An antibody Fv against a bacterial toxin-antitoxin system protein

An arginine on a strand of the target, with a long stem to pack against and a charged tip, lies under the first binding loop of our antibody's heavy chain. The target is a bacterial toxin-antitoxin system protein, and the binder is an Fv, a pair of heavy and light variable domains. Every structure and outcome here is computed, and none is measured.

The target sequence: MQKDFDKWNNLKKIIHNNEKNIFFHEREIWVCSIGLNVGYEQDGKNDEFIRPVIILSKFNNNIFCGVPLTSKEKNFPFYFSFKFKDGISTAIVSQLKTFDKRRLVRKLGMIAEPDFIKLKNRIKEIVNL

The starting design: VH: EVQLVESGGGLIQPGGSLRLSCVVSGFIIRNYDTSWIRQAPGKGLEWVSVITLMGQIFYADSVKGRFTISRDSSQNTLYLQMNSLRAEDTAVYYCARDNQGLDAWGQGTLVTVSS VL: DIQMTQSPSPLSASVGDRVTITCQASQDIRDELNWYQQKPGKAPKLLIHDASNLQAGVPSRFSGSGSGTDFTFTISSLQPEDIATYYCQQDYTNRKTFGGGTKVEIK

Predicted complex (target, then binder):
Amino acid sequence: MQKDFDKWNNLKKIIHNNEKNIFFHEREIWVCSIGLNVGYEQDGKNDEFIRPVIILSKFNNNIFCGVPLTSKEKNFPFYFSFKFKDGISTAIVSQLKTFDKRRLVRKLGMIAEPDFIKLKNRIKEIVNL
Amino acid sequence: EVQLVESGGGLIQPGGSLRLSCVVSGFIIRNYDTSWIRQAPGKGLEWVSVITLMGQIFYADSVKGRFTISRDSSQNTLYLQMNSLRAEDTAVYYCARDNQGLDAWGQGTLVTVSS
Amino acid sequence: DIQMTQSPSPLSASVGDRVTITCQASQDIRDELNWYQQKPGKAPKLLIHDASNLQAGVPSRFSGSGSGTDFTFTISSLQPEDIATYYCQQDYTNRKTFGGGTKVEIK
């Protein structure tokens, strides 16, 4: 699997040096610069290496746990589909990751609270809590 | 530096077909939701269709089954294929980028459906 | 679809007046409502997103408020350049329905 890590590394340096004055909250869905990662770890798409993420947990004003989304519905335990803006979105719960807010590009909206509760329960199940 | 430019409008007879294009610059089209919005002469704004950054497609009931939205990421272009055109489809058609609201619009292209 | 009802339409006011436009959604849309200004012959311009957030470069005399089903757009002191049609638009669903518009005129 070929990945242009050098191109990501150049963008990563720019993101690191770009201090952001933004506020984010749990249940929000944001476009996030995920970058390129090792092997089957979740990558971002196109030249900006982005993917939507759900903010699962806000640890402080700078760091959060995010769950990346995919456009493909899959009927597996590590995938959680939910309604978002009257369409279907799917969270890849096994790919949850801690991110810095500098990776956040723009807010897309919020997951509904009932679905957020179900998502959290699914995550408890797959991580054996 | 964000620009959207519509083209492909014109005069067409009822039942005809027309394809609109929207070439964008200053952003990557695949990274945003992009919509078509129309405005009949002297009337209000009507949302027509959207393709989301995740690739989901939605249509207004008035055009569903007749219009097809698509995009070509390599050409940074949004399209609207309009089939079975009717007189009530006469409007200025705008393309717009969604970035916490429709924050960038083209200047529009006029479609006139008349015998 | 979510119906968006604007009032008044049209509206006449004098320079310096406080102008208020309301928008009612047919269901709860939280704060996911945008306001646009359109001058004759021009494309619409986004003024306010998510009920109350002013776009960069938009004068501070423009403001928005509300949540749920009832939303208000205010021009605190109408200026001659504010003559336009104003639209609300819900962004709660992908089917981004607009209100009918409010044409603001100087009397």
């Amino acid at each position: 699997m070929q990945k242009d890590f050098d191109k990501w590394n150049n963008l990563k340096k720019i993101i690191h040096n770009n201090e952001k004055n933004i506020f984010f909250h749990e249940r929000e869905i944001w476009v996030c610069s995920i970058g390129l990662n090792v092997g089957y770890e979740q990558d971002g798409k196109n030249d900006e290496f982005i993917r939507p993420v759900i903010i699962l947990s806000k640890f402080n004003n700078n760091i959060f746990c995010g769950v990346p989304l995919t456009s493909k519905e899959k009927n597996f335990p590590f995938y959680f589909s939910f309604k978002f803006k009257d369409g279907i979105s799917t969270a890849i719960v096994s790919q949850l990751k801690t991110f810095d807010k500098r990776r956040l590009v723009r807010k897309l909206g919020m997951i509904a609270e009932p679905d957020f509760i179900k998502l959290k329960n699914r995550i408890k199940e797959i991580v054996n809590l | 530096e964000v620009q959207l430019v519509e083209s492909g409008g014109g005069l067409i007879q009822p039942g005809g077909s027309l394809r609109l294009s929207c070439v964008v610059s200053g952003f990557i089209i695949r990274n945003y939701d992009t919509s078509w919005i129309r405005q009949a002469p002297g009337k209000g704004l009507e949302w027509v269709s959207v393709i989301t950054l995740m690739g989901q497609i939605f249509y207004a009931d008035s055009v569903k089954g007749r219009f097809t939205i698509s995009r070509d990421s390599s050409q940074n272009t949004l399209y609207l294929q309009m089939n079975s055109l009717r007189a009530e489809d006469t409007a200025v058609y705008y393309c717009a980028r969604d970035n916490q609201g429709l924050d960038a619009w083209g200047q529009g292209t006029l479609v006139t459906v008349s015998s | 679809d979510i119906q968006m009802t604007q009032s008044p339409s049209p509206l006449s006011a004098s320079v310096g007046d406080r102008v208020t436009i309301t928008c009612q959604a047919s269901q709860d849309i939280r704060d996911e409502l945008n306001w646009y200004q359109q001058k004759p012959g021009k494309a619409p311009k986004l003024l306010i997103h998510d009920a109350s957030n002013l776009q960069a470069g938009v004068p501070s005399r423009f403001s928005g408020s509300g949540s749920g089903t009832d939303f208000t757009f205010t021009i605190s002191s109408l200026q001659p350049e504010d003559i336009a049609t104003y639209y609300c638009q819900q962004d709660y669903t992908n089917r981004k329905t607009f209100g009918g518009g409010t044409k603001v005129e100087i009397k």

Numbering runs sequentially along each chain, without an antibody numbering scheme. Binder residues are always marked heavy or light.

That arginine is target Arg106. At the start, heavy CDR-H1 meets it along with target Asn46, Glu48 and Ile50. CDR-H2 covers a patch including target Pro52, Gly87 and Leu108, while light CDR-L3 holds the target loop bearing Lys85 and Asp86. Each round alters the running best, initially the starting design, and is judged against it.

Swapping heavy Gln56 to Lys is predicted to leave a far weaker binder. In CDR-H2, the glutamine hydrogen-bonds to the backbone of target Ile88. With lysine, the Fv has no reliable placement on the target. A neutral amide probably suits this exposed backbone better than a longer, charged side chain that can only donate hydrogen bonds. The swap is dropped.

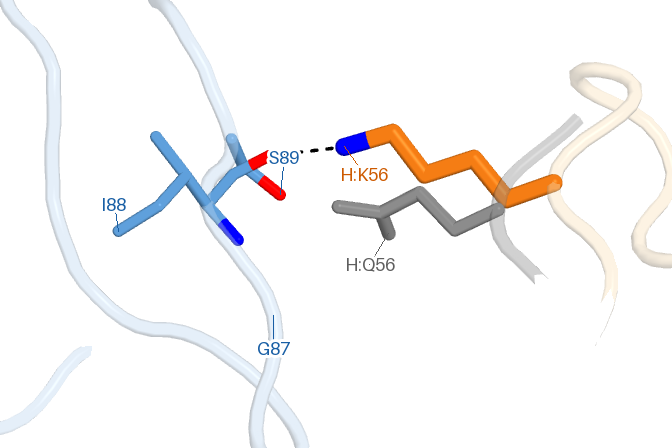
Heavy Gln56 to Lys beside target Gly87, Ile88 and Ser89, with the old side chain gray, the new one orange and the target's residues blue. Each close-up shows one of several predicted models, with close polar atoms joined by dashes; some don't hold up in repeat predictions, and the text doesn't count them.

The variant with light Ser52 to Thr and light Asp91 to Leu is predicted to enhance affinity. Light position 52, in CDR-L2, makes no lasting target contact either way. In CDR-L3, the leucine gives up the aspartate's salt bridge to target Lys85 but keeps the backbone hydrogen bond. Elsewhere, light Arg30 now packs against target Met110. The salt bridge seems dispensable, perhaps because charges pay heavily for shedding water, but we cannot credit either swap alone. Both enter the running best.

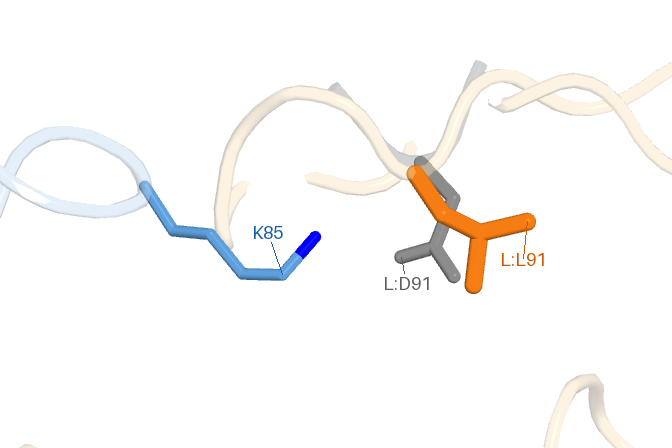
Light Asp91 to Leu beside target Lys85.

With heavy Tyr32 to Phe and heavy Gln100 to Leu, computed affinity falls sharply. The original residues, in CDR-H1 and CDR-H3, both rest against target Arg106, and the variant finds no convincing binding position. Each swap removes a polar group, so the arginine may prefer neighbors that offer polarity as well as packing. Neither is kept.

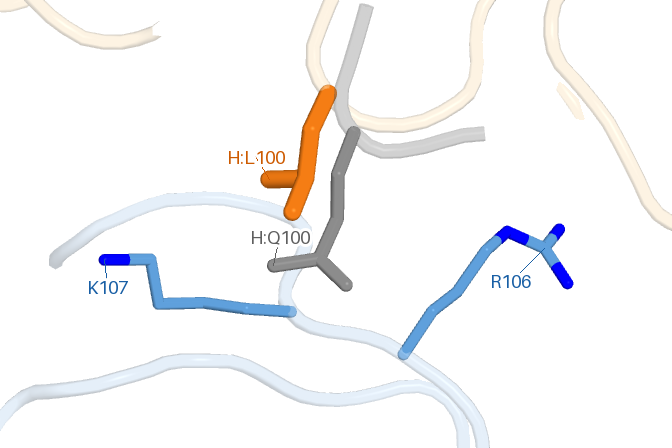
Heavy Gln100 to Leu beside target Arg106 and Lys107.

Relative to the running best, light Arg30 to Trp greatly weakens the predicted association. This CDR-L1 arginine packs against target Met110 while sitting near the like charge of target Arg27. Tryptophan would remove that repulsion, yet the modelled complex becomes uncertain. A flexible chain may fit along the methionine where a rigid double ring cannot. The arginine stays.

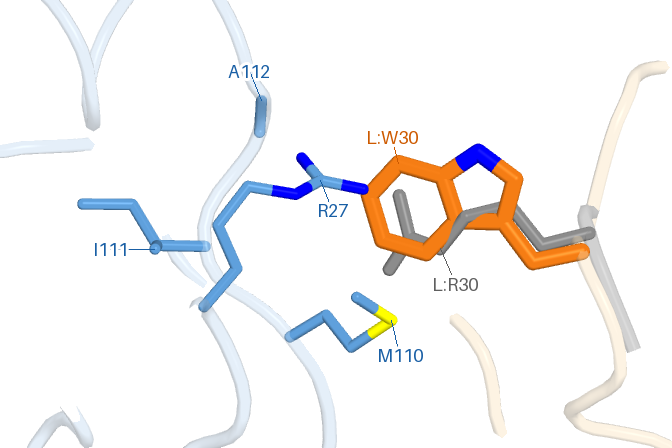
Light Arg30 to Trp near target Arg27, Met110, Ile111 and Ala112.

Bringing in heavy Tyr32 to Glu and heavy Met54 to Trp is expected to make a much weaker binder. The tyrosine lies against target Arg106, and the CDR-H2 methionine nestles against target Pro52, Thr70 and Ser71. No dependable arrangement emerges afterward. Glutamate complements the arginine's charge but gives up the ring, while tryptophan may fit the methionine's niche poorly. Either could be responsible, and both are discarded.

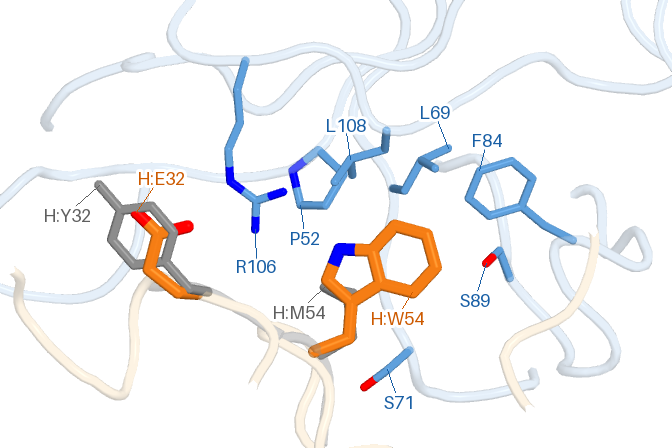
Heavy Tyr32 to Glu and heavy Met54 to Trp, with target residues including Pro52, Leu69, Ser71 and Arg106.

The heavy Asn99 to Tyr variant comes out as strongly affinity-lowering in the prediction. This CDR-H3 asparagine only grazes target Arg106, yet with tyrosine the Fv cannot be placed with confidence. So faint a contact does not explain the loss, though a ring might crowd the site or reshape the short loop. The running best is unchanged.

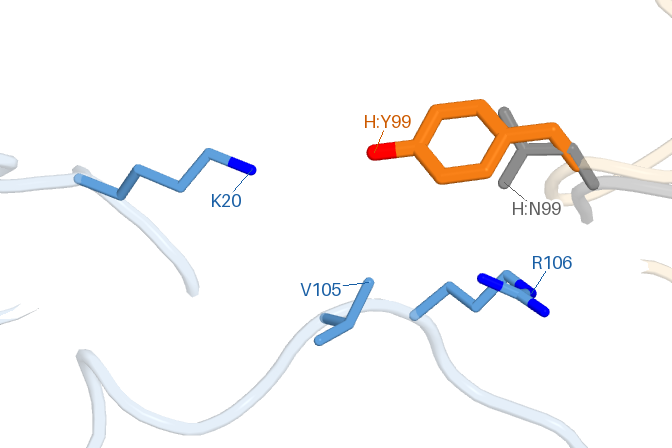
Heavy Asn99 to Tyr near target Lys20, Val105 and Arg106.

Under heavy Asn31 to Trp, predicted affinity drops steeply. This CDR-H1 asparagine hydrogen-bonds to target Asn46 and Glu48, packs against target Ile50, and makes a backbone hydrogen bond with target Arg106. The tryptophan variant has no trustworthy pose. A compact amide can both donate and accept hydrogen bonds, and a large, mostly nonpolar ring probably cannot stand in for it. We keep the asparagine.

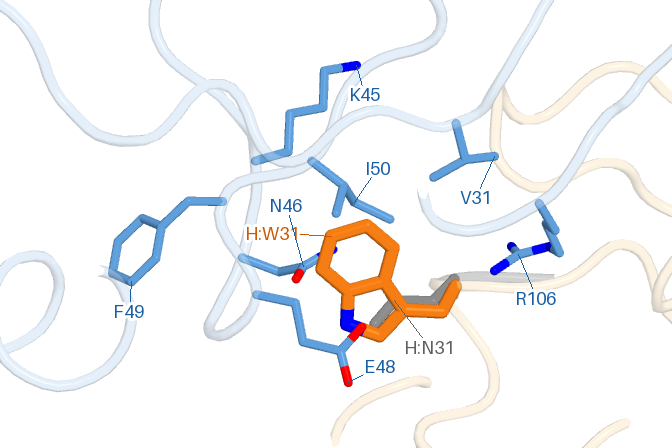
Heavy Asn31 to Trp, laid onto the earlier design's pose, among target Asn46, Glu48, Ile50 and Arg106.

Compared with the running best, light Tyr92 to Phe strengthens the modelled association. Both rings merely brush target Lys85 from CDR-L3, and elsewhere heavy Leu53 loses its packing against target Pro52. These contacts do not account for the gain, though the hydroxyl appears unnecessary here. The swap joins the running best.

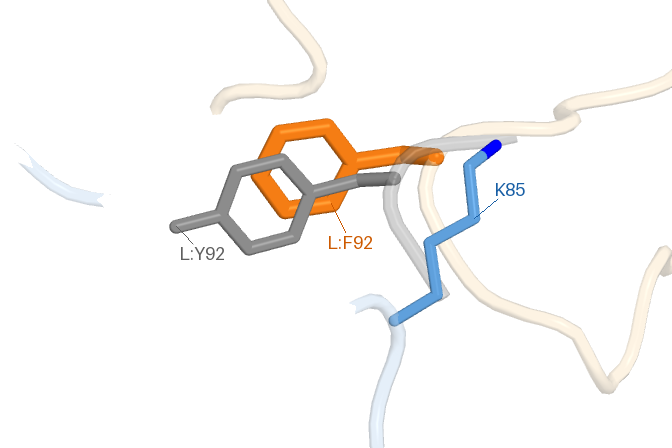
Light Tyr92 to Phe beside target Lys85.

Swapping heavy Arg30 to Ser and heavy Thr34 to Val is predicted to give a stronger binder. In CDR-H1, heavy position 30 skims target Asn46 before and after, and heavy position 34 has no persistent target contact. Across the interface, light Arg95 gains packing against target Asp86, while light Asn94 loses a hydrogen bond to the backbone of target Lys85. The arginine lay near target Lys45 in the starting design, so serine may ease repulsion, or valine may subtly adjust the loop. The two effects cannot be separated, and both swaps are carried forward.

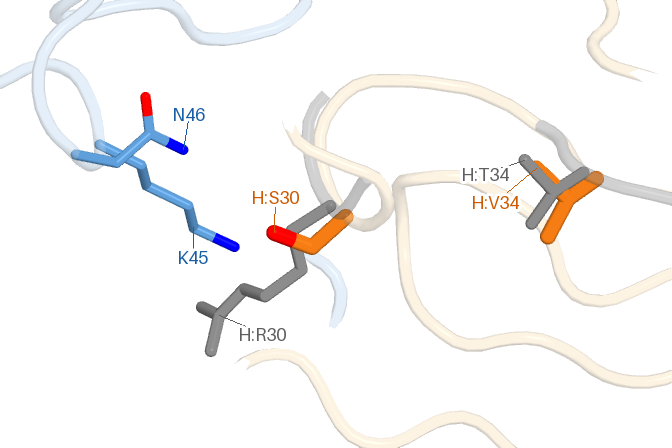
Heavy Arg30 to Ser and heavy Thr34 to Val, with target Lys45 and Asn46.

The variant carrying heavy Met54 to Ile and heavy Phe58 to Tyr is computed to lower affinity greatly. By now the methionine packs against target Pro52, Leu69, Thr70 and Ser71, and the phenylalanine, also in CDR-H2, lies over target Asp86 and Gly87. The swaps look conservative, yet leave the binding geometry unresolved. Branched isoleucine may not follow the methionine's path, or the added hydroxyl may be unwelcome. Neither is adopted.

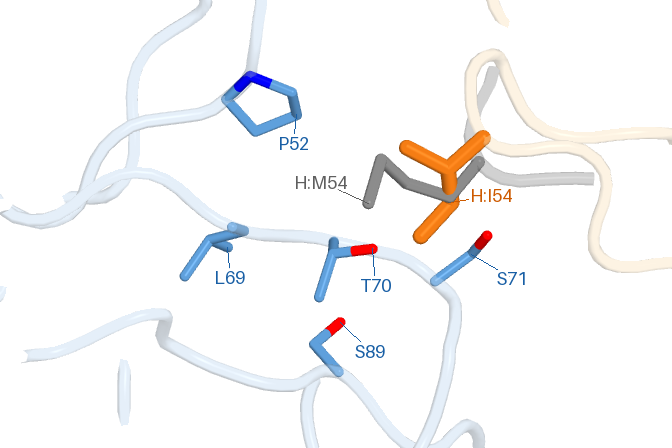
Heavy Met54 to Ile near target Pro52, Leu69, Thr70, Ser71 and Ser89.

With heavy Ile28 to Phe and heavy Phe58 to Asp, expected affinity moves far downward. In CDR-H1, the isoleucine packs against target Asn46 and Glu48, whereas its replacement meets target Asp47. The aspartate makes no stable contact where the ring covered target Asp86 and Gly87. Light Asn94 gains a backbone-to-backbone hydrogen bond with target Lys85 but loses its bonds to target Asp86, and light Arg30 leaves target Met110. Trading a ring for an acid beside another acid plausibly hurts, though the other swap may contribute. Both are set aside.

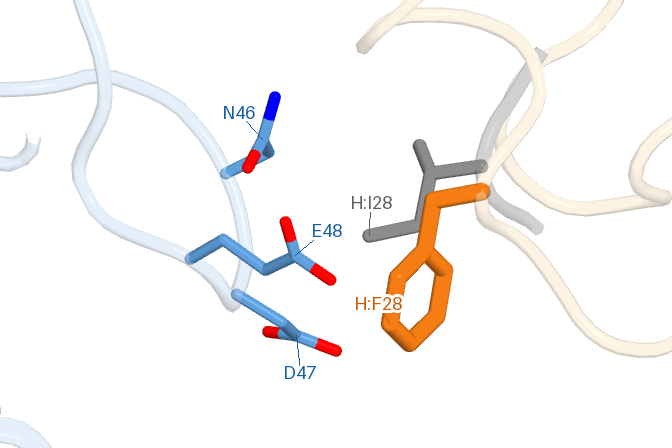
Heavy Ile28 to Phe beside target Asn46, Asp47 and Glu48.

Against the running best, light Asp50 to Glu leaves the predicted association about the same. The CDR-L2 aspartate scarcely reaches target Lys107, while the longer glutamate forms a salt bridge with it. The costs of shedding water and fixing flexible side chains may cancel the attraction. The aspartate remains.

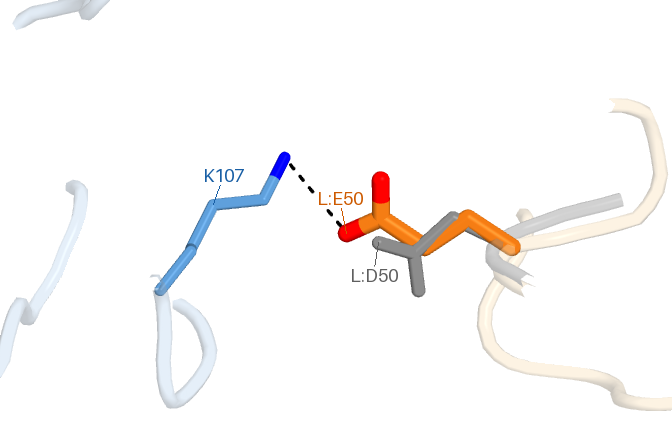
Light Asp50 to Glu beside target Lys107.

Introducing heavy Asp98 to Trp and heavy Asn99 to His is predicted to leave a far weaker binder. Both original CDR-H3 residues touch target Arg106 only lightly, and the variant has no well-defined position on the target. As with the earlier tyrosine, rings may disturb this loop, although the contacts do not settle the cause. The pair is dropped.

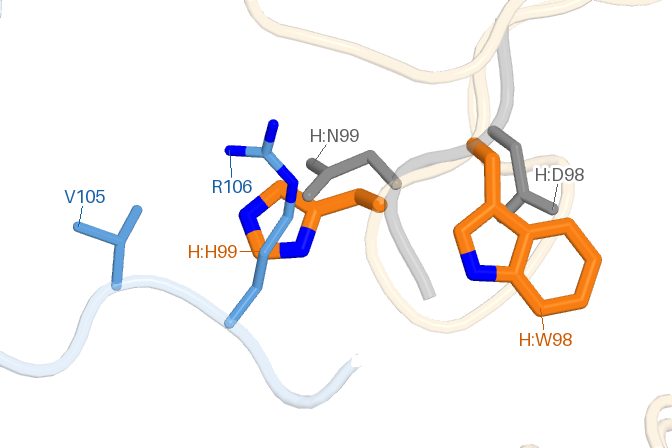
Heavy Asp98 to Trp and heavy Asn99 to His near target Val105 and Arg106.

The variant with heavy Asn31 to Leu and heavy Tyr32 to Asp is predicted to be strongly affinity-lowering. Leucine cannot make the asparagine's side-chain hydrogen bonds to target Asn46 and Glu48, and aspartate has no ring to lay against target Arg106. No credible complex results. This agrees with the earlier rounds at these positions without isolating either swap, and neither is retained.

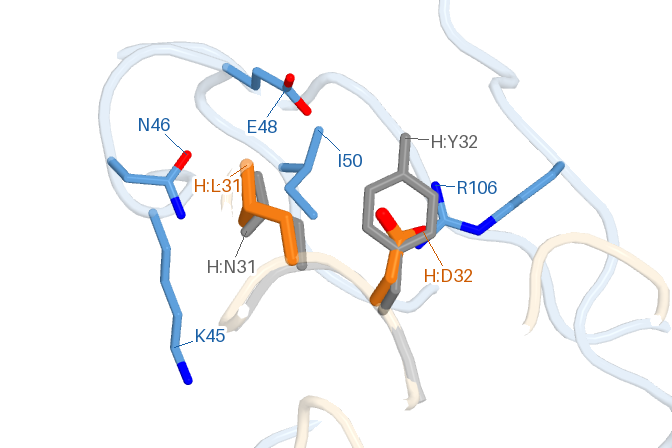
Heavy Asn31 to Leu and heavy Tyr32 to Asp, laid onto the earlier design's pose, near target Asn46, Glu48, Ile50 and Arg106.

The best design overall carries heavy Arg30 to Ser, heavy Thr34 to Val, light Ser52 to Thr, light Asp91 to Leu and light Tyr92 to Phe. It is predicted to bind far better than the start, with a confidently modelled interface.

The final design: VH: EVQLVESGGGLIQPGGSLRLSCVVSGFIISNYDVSWIRQAPGKGLEWVSVITLMGQIFYADSVKGRFTISRDSSQNTLYLQMNSLRAEDTAVYYCARDNQGLDAWGQGTLVTVSS VL: DIQMTQSPSPLSASVGDRVTITCQASQDIRDELNWYQQKPGKAPKLLIHDATNLQAGVPSRFSGSGSGTDFTFTISSLQPEDIATYYCQQLFTNRKTFGGGTKVEIK

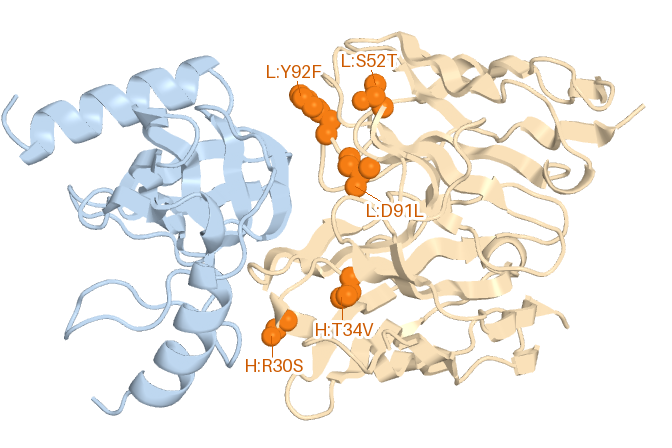
The whole final complex, with the target pale blue, the binder pale orange and the side chains that differ from the start as orange spheres.

What does this target want? The predictions favor a compact amide at heavy 31 for target Asn46 and Glu48, a neutral amide at heavy 56 for the target Ile88 backbone, and arginine over tryptophan at light 30 beside target Met110. On evidence from paired swaps, they also favor keeping heavy Tyr32 and Gln100 around target Arg106, flexible heavy Met54 against target Pro52, heavy Phe58 over target Gly87, and heavy Ile28 by target Glu48. Light Thr93, Asn94 and Arg95 hold target Asp86, and heavy Leu53 covers target Leu108, though these go untested.

The predicted gains come from swaps at the margins, where side chains shed a charge or a hydroxyl. The predictions argue against bulky rings at heavy 31, heavy 99 and light 30, and against counting on salt bridges to target Lys85 or Lys107 to improve binding.